# A nanobody against a phage-related protein from the Microgenomates group

An isoleucine in a surface loop marked the spot where the framework, CDR2 and CDR3 of the starting nanobody all met their target, a phage-related protein from the Microgenomates group. All structures and effects on binding here were computed, not measured, and rest on a prediction of the interface.

Target sequence: MYKIVYYTSPSGKSPIKEFINRSEARLRRKIVRQIDYLEEFGLTVQNRYLRKLSGTPLWESRILGGDNTRIISVAVIEKTVVVLHIFKKKSNKTPPGDIKISLQRYKGLTKYT

Starting binder: ELQLVESGGGLVQAGGSLTVSCAASGFTFRLNPMGWSRQAPGKERELVAAILGGGITIYADTVKGRFTISRDNAKNTLYLQMNSLKPEDTAMYYCAKIEVMEDGADYYWGQGTQVTVSG

Modelled complex:
Amino acid sequence: MYKIVYYTSPSGKSPIKEFINRSEARLRRKIVRQIDYLEEFGLTVQNRYLRKLSGTPLWESRILGGDNTRIISVAVIEKTVVVLHIFKKKSNKTPPGDIKISLQRYKGLTKYT
Amino acid sequence: ELQLVESGGGLVQAGGSLTVSCAASGFTFRLNPMGWSRQAPGKERELVAAILGGGITIYADTVKGRFTISRDNAKNTLYLQMNSLKPEDTAMYYCAKIEVMEDGADYYWGQGTQVTVSG
């Protein structure tokens, strides 16, 4: 079993919790179900909703359906997964800003400040 | 010449409290994630608590709500406050410097301090 931790900004707020809480109930249940899979199985290629983003330490979970929501996660220490970012894709193109946010949050985990 | 020197261990009654400390030298303490692990006789070493960057603290489920990790960057010192101690918490407690990498983490441990919980 894996420990799931949500990214928290230096101010103590969690944009992950905020996204989940403001989501409609159907989307919120789908997000929680995907996080439960991460807790049980971790970051693995055997999860069909999960893929490694090439050239990065990041993994992306897809929430299927009309919501087009993505969850970005990383493994940081033994059996611990941090959820770094969650967002909706608004177009067919990958949003470079969301990957940049995720990488900046990851970099913040590797150095204490 | 990295050094991690734990102290503050000892014998304590079940339900009691204890603080263990770790004096760190030979690296830039304030920039590094840190943690505590423990090893009981006949068991594997386990991570008890960690402080990572970005305000992330991590606790083993067995100590959650009872233990608190903290650090004093001005004194290069890491702490573990242990409350509501149980006999199952009896172990050698190790301070760790943690290097988080893309595919895991490397740990650098001190010599440890013994915590023994009776009752």
């Amino acid at each position: 079993m894996y420990k799931i931790v949500y990214y928290t900004s230096p101010s103590g707020k969690s944009p992950i919790k905020e996204f989940i809480n403001r989501s409609e109930a159907r989307l919120r249940r789908k997000i929680v179900r995907q996080i439960d899979y991460l807790e049980e199985f971790g970051l693995t290629v055997q999860n069909r909703y999960l893929r490694k983003l090439s050239g990065t330490p990041l993994w992306e979970s897809r929430i299927l359906g009309g919501d087009n929501t993505r969850i970005i996660s990383v493994a940081v220490i033994e059996k611990t997964v941090v959820v770094l970012h969650i967002f909706k894709k608004k177009s067919n193109k990958t949003p470079p800003g969301d990957i940049k946010i995720s990488l900046q949050r990851y970099k913040g985990l590797t150095k204490y400040t | 010449e990295l050094q991690l020197v734990e102290s503050g261990g000892g014998l304590v009654q079940a339900g009691g409290s204890l603080t263990v400390s770790c004096a760190a030298s030979g690296f830039t303490f304030r920039l590094n994630p840190m943690g505590w692990s423990r090893q009981a006789p006949g068991k594997e070493r386990e991570l008890v608590a960690a402080i990572l960057g970005g305000g992330i603290t991590i606790y083993a489920d067995t100590v959650k709500g009872r233990f608190t990790i903290s650090r004093d960057n001005a004194k290069n010192t890491l702490y573990l406050q242990m409350n509501s101690l149980k006999p199952e918490d009896t172990a050698m407690y190790y301070c760790a410097k943690i290097e988080v990498m893309e595919d895991g983490a490397d740990y650098y441990w001190g010599q440890g301090t013994q915590v023994t919980v009776s009752g």

Numbering runs sequentially along each chain, without an antibody scheme. At the start, the binder's Gly53 and Gly54 made backbone hydrogen bonds to Leu109 and Gly108, respectively, in a target helix. Binder Leu47, Ile58 and Ala105 gathered around the target's loop isoleucine, Ile77, while binder Asp61 formed a salt bridge with target Lys3. Every change was made in the binder, and each design was built on and compared with the best so far, called the baseline.

## CDR2 and its neighbouring loops

With G54E and G104D, predicted affinity fell relative to the baseline. Binder Gly54 had bonded to the backbone of target Gly108, and Gly104 in CDR3 had grazed target Val76. The variant could not be placed reliably. Replacing flexible glycines with acids may have cost either backbone freedom or a favourable charge balance.

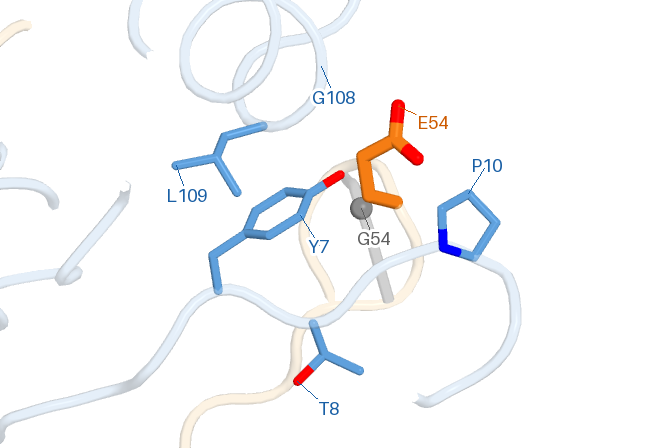
G54E is shown near target Tyr7, Thr8, Gly108 and Leu109, with the old residue gray, the new one orange and the target's residues blue. Only one of the repeated predictions is pictured each time, with dashes for its possible hydrogen bonds; some don't hold up in repeat predictions, and the text doesn't count them.

For I58T, the computed call was weaker binding. Binder Ile58 had rested against target Lys3, Ile77 and Thr80, whereas the threonine variant had no dependable pose. Because this change came alone, it suggested that a smaller, more polar side chain covered that patch poorly.

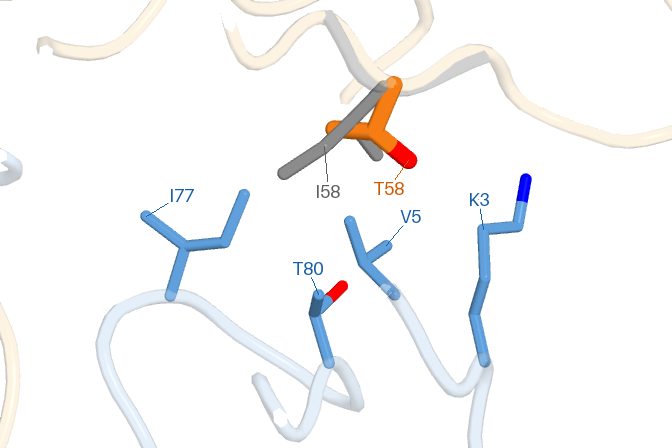
I58T is shown with target Lys3, Val5, Ile77 and Thr80.

The design carrying N32F and L52K was predicted to underperform the baseline. Binder Asn32 had only brushed target Tyr112, while binder Leu52 had leaned on target Val76. A lysine charge could be costly beside that nonpolar surface, but the new geometry was uncertain and the phenylalanine may have contributed.

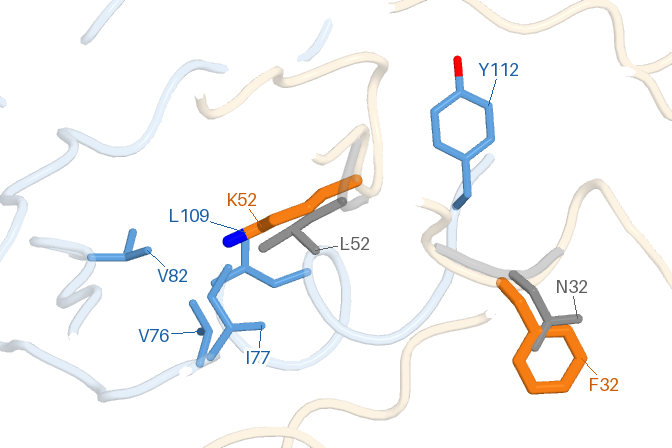
L52K and N32F are laid onto the baseline pose near target Val76, Ile77, Leu109 and Tyr112.

Modelled affinity decreased after L52M and I58W. No clear arrangement replaced the packing of binder Leu52 on target Val76, or of binder Ile58 on target Lys3, Ile77 and Thr80. Both replacements were hydrophobic, so shape probably mattered too: methionine is more flexible than leucine, and tryptophan much broader than isoleucine.

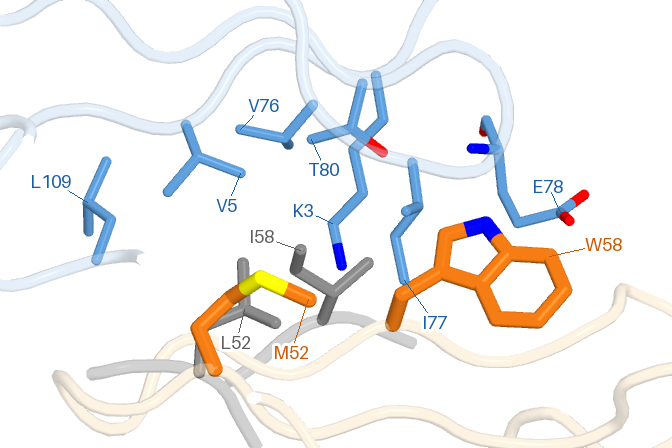
I58W and L52M are shown with target Lys3, Val76, Ile77 and Thr80.

The prediction for G53E with G104I was that binding went down. Binder Gly53 had hydrogen-bonded to the backbone of target Leu109, and binder Gly104 had skimmed target Val76. The new contacts were unresolved. A carboxylate close to the helix, or added bulk in CDR3, might have been responsible.

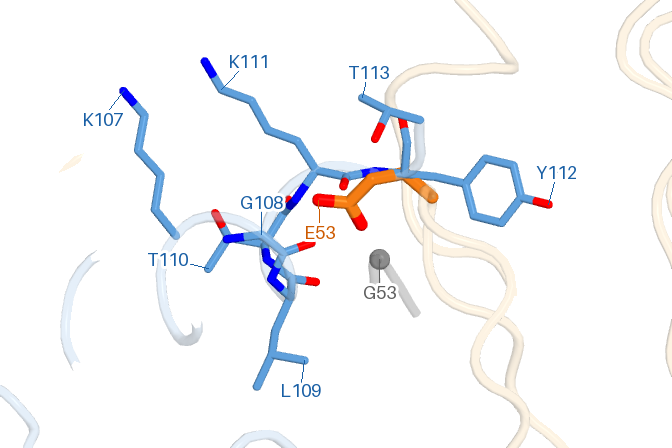
G53E is overlaid on the baseline pose beside target Gly108, Leu109, Thr110 and Lys111.

G53R with A105S ranked below the baseline in the computation. Neither the bond from binder residue 53 to target Leu109 nor the contact from binder residue 105 to target Ile77 could be confirmed. Both charges had now fared poorly at 53, hinting that long, charged side chains did not suit it, though neither was tested alone.

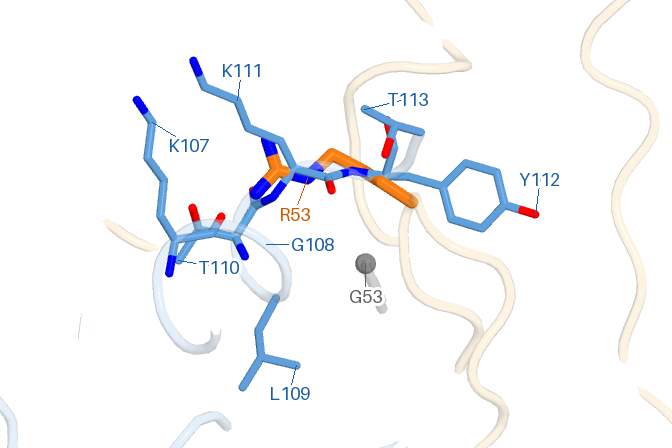
G53R is overlaid on the baseline pose beside target Leu109, Thr110, Lys111 and Tyr112.

After N32M and G54L, predicted affinity was roughly maintained, and the baseline stayed. Binder Asn32 had lightly touched target Tyr112, and binder Gly54 had bonded to target Gly108. Position 54 might therefore have had room for a side chain, but without a trustworthy pose the contacts could not explain the tie.

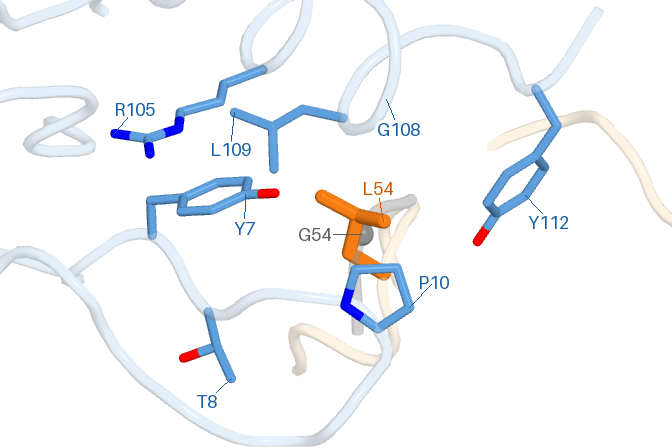
G54L is shown with target Tyr7, Thr8, Pro10 and Gly108.

For I58F with Y107L, the call was lower predicted binding. Binder Tyr107 had only just reached target Ile77 and Glu78, whereas binder Ile58 had packed against Lys3, Ile77 and Thr80 of the target. The variant's placement was doubtful. Together with the threonine and tryptophan results, this suggested a preference for isoleucine's size and shape at 58.

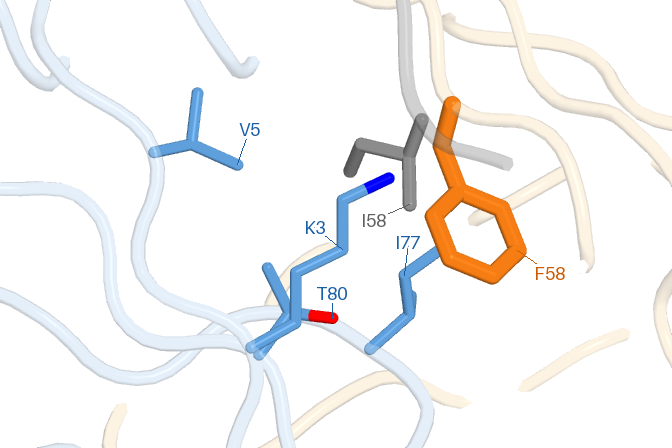
I58F is shown with target Lys3, Val5, Ile77 and Thr80.

The pair L52V and A105F was predicted to trail the baseline. Binder Leu52 and Ala105 had contacted target Val76 and Ile77, respectively, and the altered complex was too uncertain to read. Valine may have been too short, phenylalanine too large, or both.

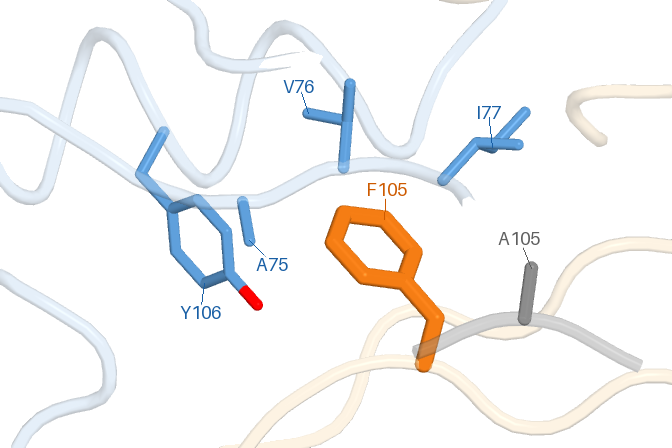
A105F is shown with target Ala75, Val76, Ile77 and Tyr106.

## The target helix and the loops beside it

Predicted affinity increased with G54N and Y59E, and this design became the baseline. Binder Asn54 kept the backbone bond to target Gly108, added a hydrogen bond to the backbone of target Thr8 and packed against target Leu109. Binder Glu59 retained tyrosine's backbone bond to target Lys3.

Elsewhere, binder Leu52 shifted from target Val76 to Leu109, and binder Leu47 reached target Glu78. The binder's Leu31 and Ile51 left target Tyr112, with Leu31 meeting target Lys111 instead. Asparagine's link between helix and loop offered a plausible explanation, although the pair shared the result.

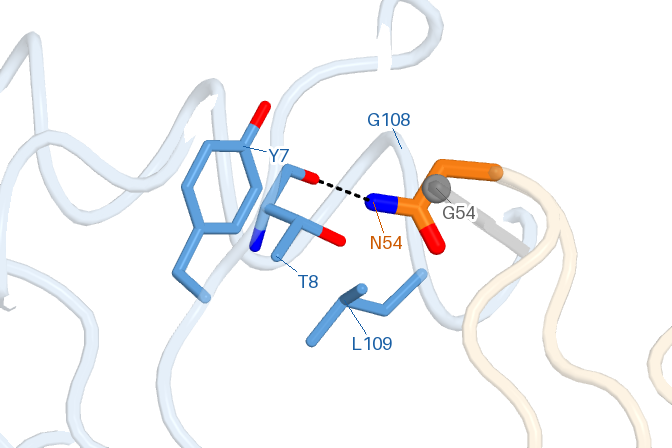
G54N is shown with target Tyr7, Thr8, Gly108 and Leu109.

For A105F alone, computed binding was sharply down. Binder Ala105 had made only glancing contact with target Val76 and Ile77, and the phenylalanine variant lacked a credible pose. Light contact need not mean spare room, and the ring probably crowded this loop.

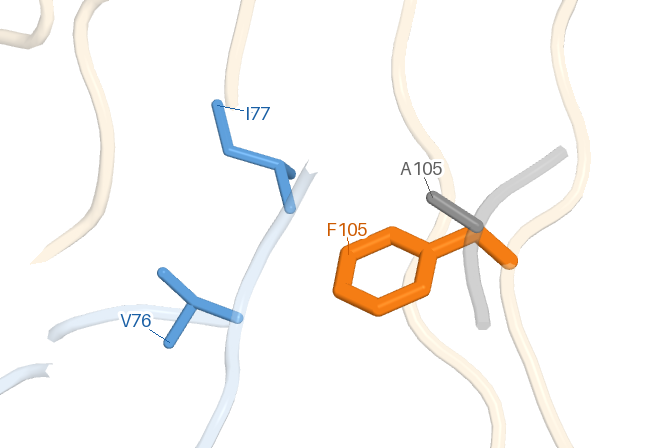
A105F is laid onto the baseline pose beside target Val76 and Ile77.

L31N with G53V outperformed the baseline in the prediction, and both changes were carried forward. Binder Val53 preserved the backbone bond to target Leu109 and added packing against that residue and Thr110. Binder Asn31 only brushed target Thr110 and Lys111, where leucine had packed on Lys111, and binder Ile56 lost target Leu109. A compact nonpolar group against the helix may have outweighed those losses, but valine was not tested separately.

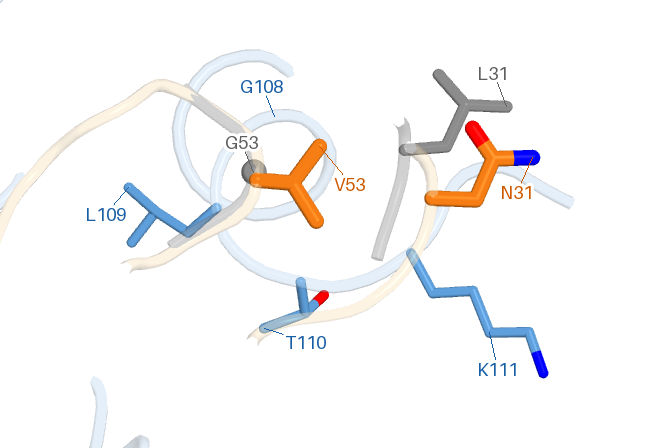
G53V and L31N are shown with target Gly108, Leu109, Thr110 and Lys111.

Expected affinity dropped steeply following N54E and E102Q. Binder Asn54 had bonded to target Thr8 and Gly108, while binder Glu102 had a salt bridge to target Lys52 and packed on target Pro57. No reliable pose emerged. A glutamate side chain cannot donate a hydrogen bond as asparagine can, and glutamine lacks the charge for a salt bridge, so either change could have mattered.

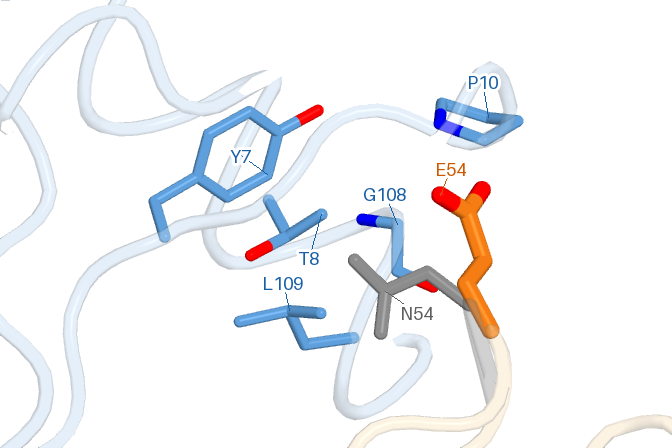
N54E is shown with target Tyr7, Thr8, Pro10 and Gly108.

The computed call on N54I was weaker binding. Binder Ile54 kept the backbone bond to target Gly108 and packed against target Tyr7, Pro10, Gly108 and Leu109, but lost the hydrogen bond to Thr8. Binder Val53 and Ile56 also gained contact with target Tyr112 and Leu109, respectively. This isolated change suggested that a well-placed polar bond was worth more here than broader packing.

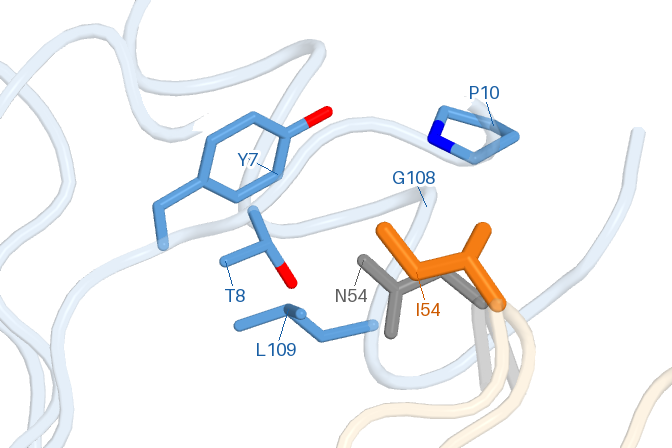
N54I is shown with target Tyr7, Thr8, Pro10, Gly108 and Leu109.

L52H with Y107R was predicted to fall far short of the baseline. Binder Leu52 had lain against target Leu109, and binder Tyr107 had hydrogen-bonded to target Glu78. Arginine might seem a natural partner for that acid, but no settled structure supported the pairing. Histidine may also have been a poor match for the target's nonpolar leucine.

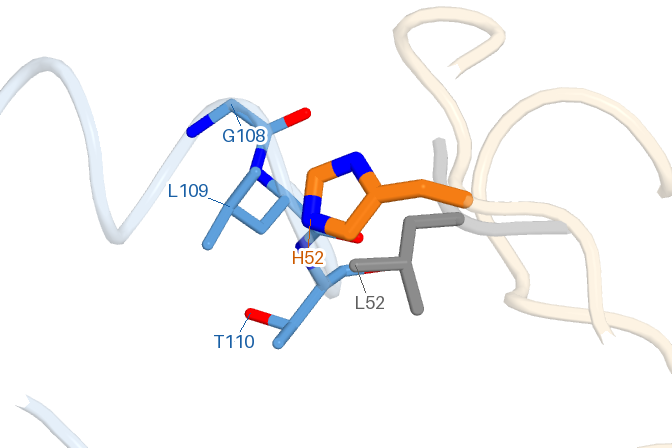
L52H is overlaid on the baseline pose near target Gly108, Leu109 and Thr110.

With V53N and A105W, modelled affinity decreased greatly. Binder Val53 had covered target Leu109 and Thr110, and binder Ala105 had sat at the edge of target Val76 and Ile77. The replacements could not be located with confidence. Polarity at 53 and a large ring at 105 both echoed earlier losses, so either was a plausible cause.

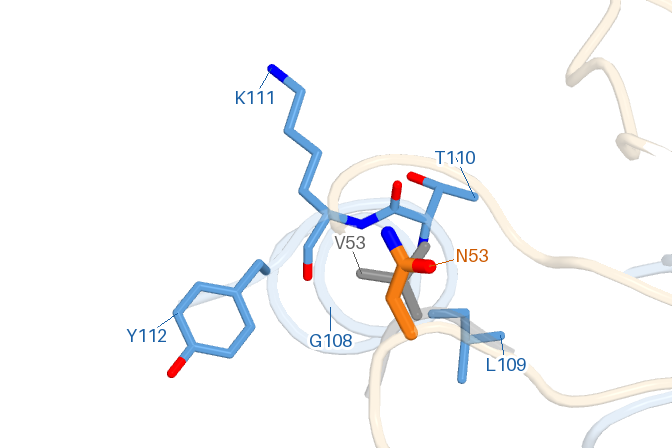
V53N is shown with target Gly108, Leu109, Thr110 and Lys111.

For N32Y with P33R, predicted binding was far lower. In CDR1, Asn32 had grazed target Lys111 and Pro33 had rested on target Thr110. The resulting interface was poorly defined. Losing proline's rigidity while adding two large side chains may have distorted the binder loop.

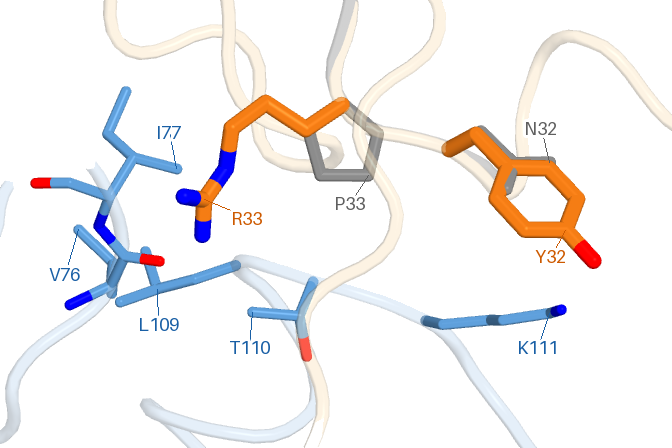
P33R and N32Y are laid onto the baseline pose near target Ile77, Leu109, Thr110 and Lys111.

## The target's N-terminal strand and the loops facing CDR3

I56M with E102M far outperformed the baseline in the prediction and replaced it. Binder Ile56 had packed only on target Tyr7, whereas Met56 spread across target Val5, Tyr7, Thr8 and Leu109. Binder Met102 gave up the salt bridge to target Lys52 but lay against target Thr56, Pro57 and Tyr112.

The binder's Asn31 and Val53 also gained packing on target Lys111, and its Ile58 on target Val5, while its Val100 lost target Val76. Flexible methionines may have followed these surfaces more closely, though their separate contributions remained unknown.

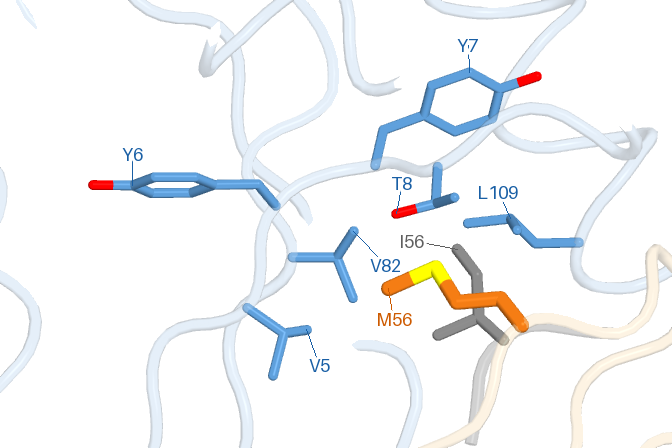
I56M is shown with target Val5, Tyr7, Thr8 and Leu109.

Predicted affinity rose with A105S, and the change was kept. Binder Ala105 had scarcely touched target Val76, but Ser105 hydrogen-bonded to its backbone. Binder Ala50 and Leu52 took up contact with target Ile77 as binder Ile58 released it, and binder Leu47 packed on target Glu78. A small hydroxyl apparently fitted where rings had not, which also suggested that G53R had caused the earlier loss when paired with this serine.

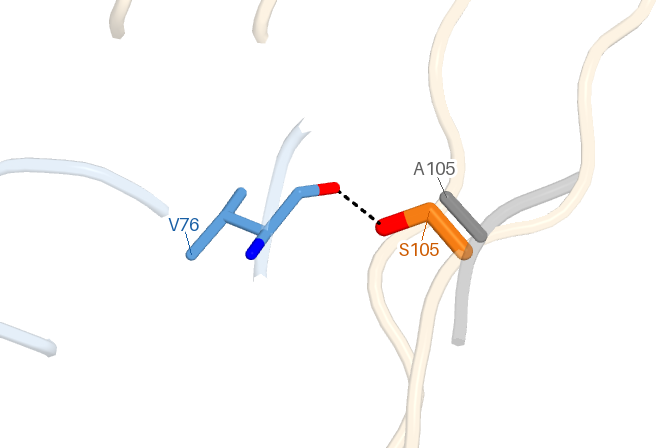
A105S is shown beside target Val76.

## The interface as a whole

The best design carried L31N, G53V, G54N, I56M, Y59E, E102M and A105S. It ranked far above the start, with a confidently predicted interface.

Final binder: ELQLVESGGGLVQAGGSLTVSCAASGFTFRNNPMGWSRQAPGKERELVAAILVNGMTIEADTVKGRFTISRDNAKNTLYLQMNSLKPEDTAMYYCAKIEVMMDGSDYYWGQGTQVTVSG

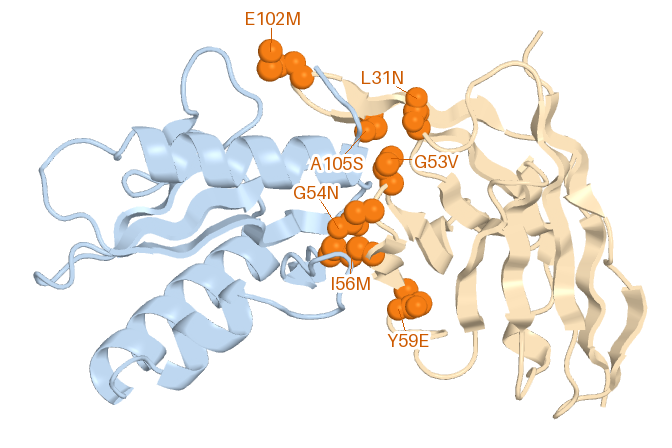
The final complex is shown with the target pale blue, the binder pale orange and the side chains that differ from the start as orange spheres.

The predictions favoured a CDR2 spanning the target's helix and N-terminal strand. That meant compact, nonpolar Val53 against target Leu109 and Thr110, Asn54 bonding to the backbone of target Thr8 and Gly108, and flexible Met56 reaching target Val5 and Tyr7. The binder's aliphatic Leu52 and Ile58 were never bettered, and its Glu59 backbone and Asp61 side chain held target Lys3.

In CDR3, they favoured small, polar Ser105 at the backbone of target Val76, alongside nonpolar Met102 on target Thr56 and Pro57. Binder Val100 rested on target Thr110 and Tyr112, binder Asp103 paired with target Lys52, and binder Tyr107 engaged target Glu78.

The clearest things to avoid in the binder, judged from single changes, were a bulky ring at 105, threonine at 58 and trading the amide at 54 for isoleucine. Paired changes argued more tentatively against charged or polar side chains at 53, glutamate at 54, and replacing Pro33, Leu52, Gly104 or Tyr107.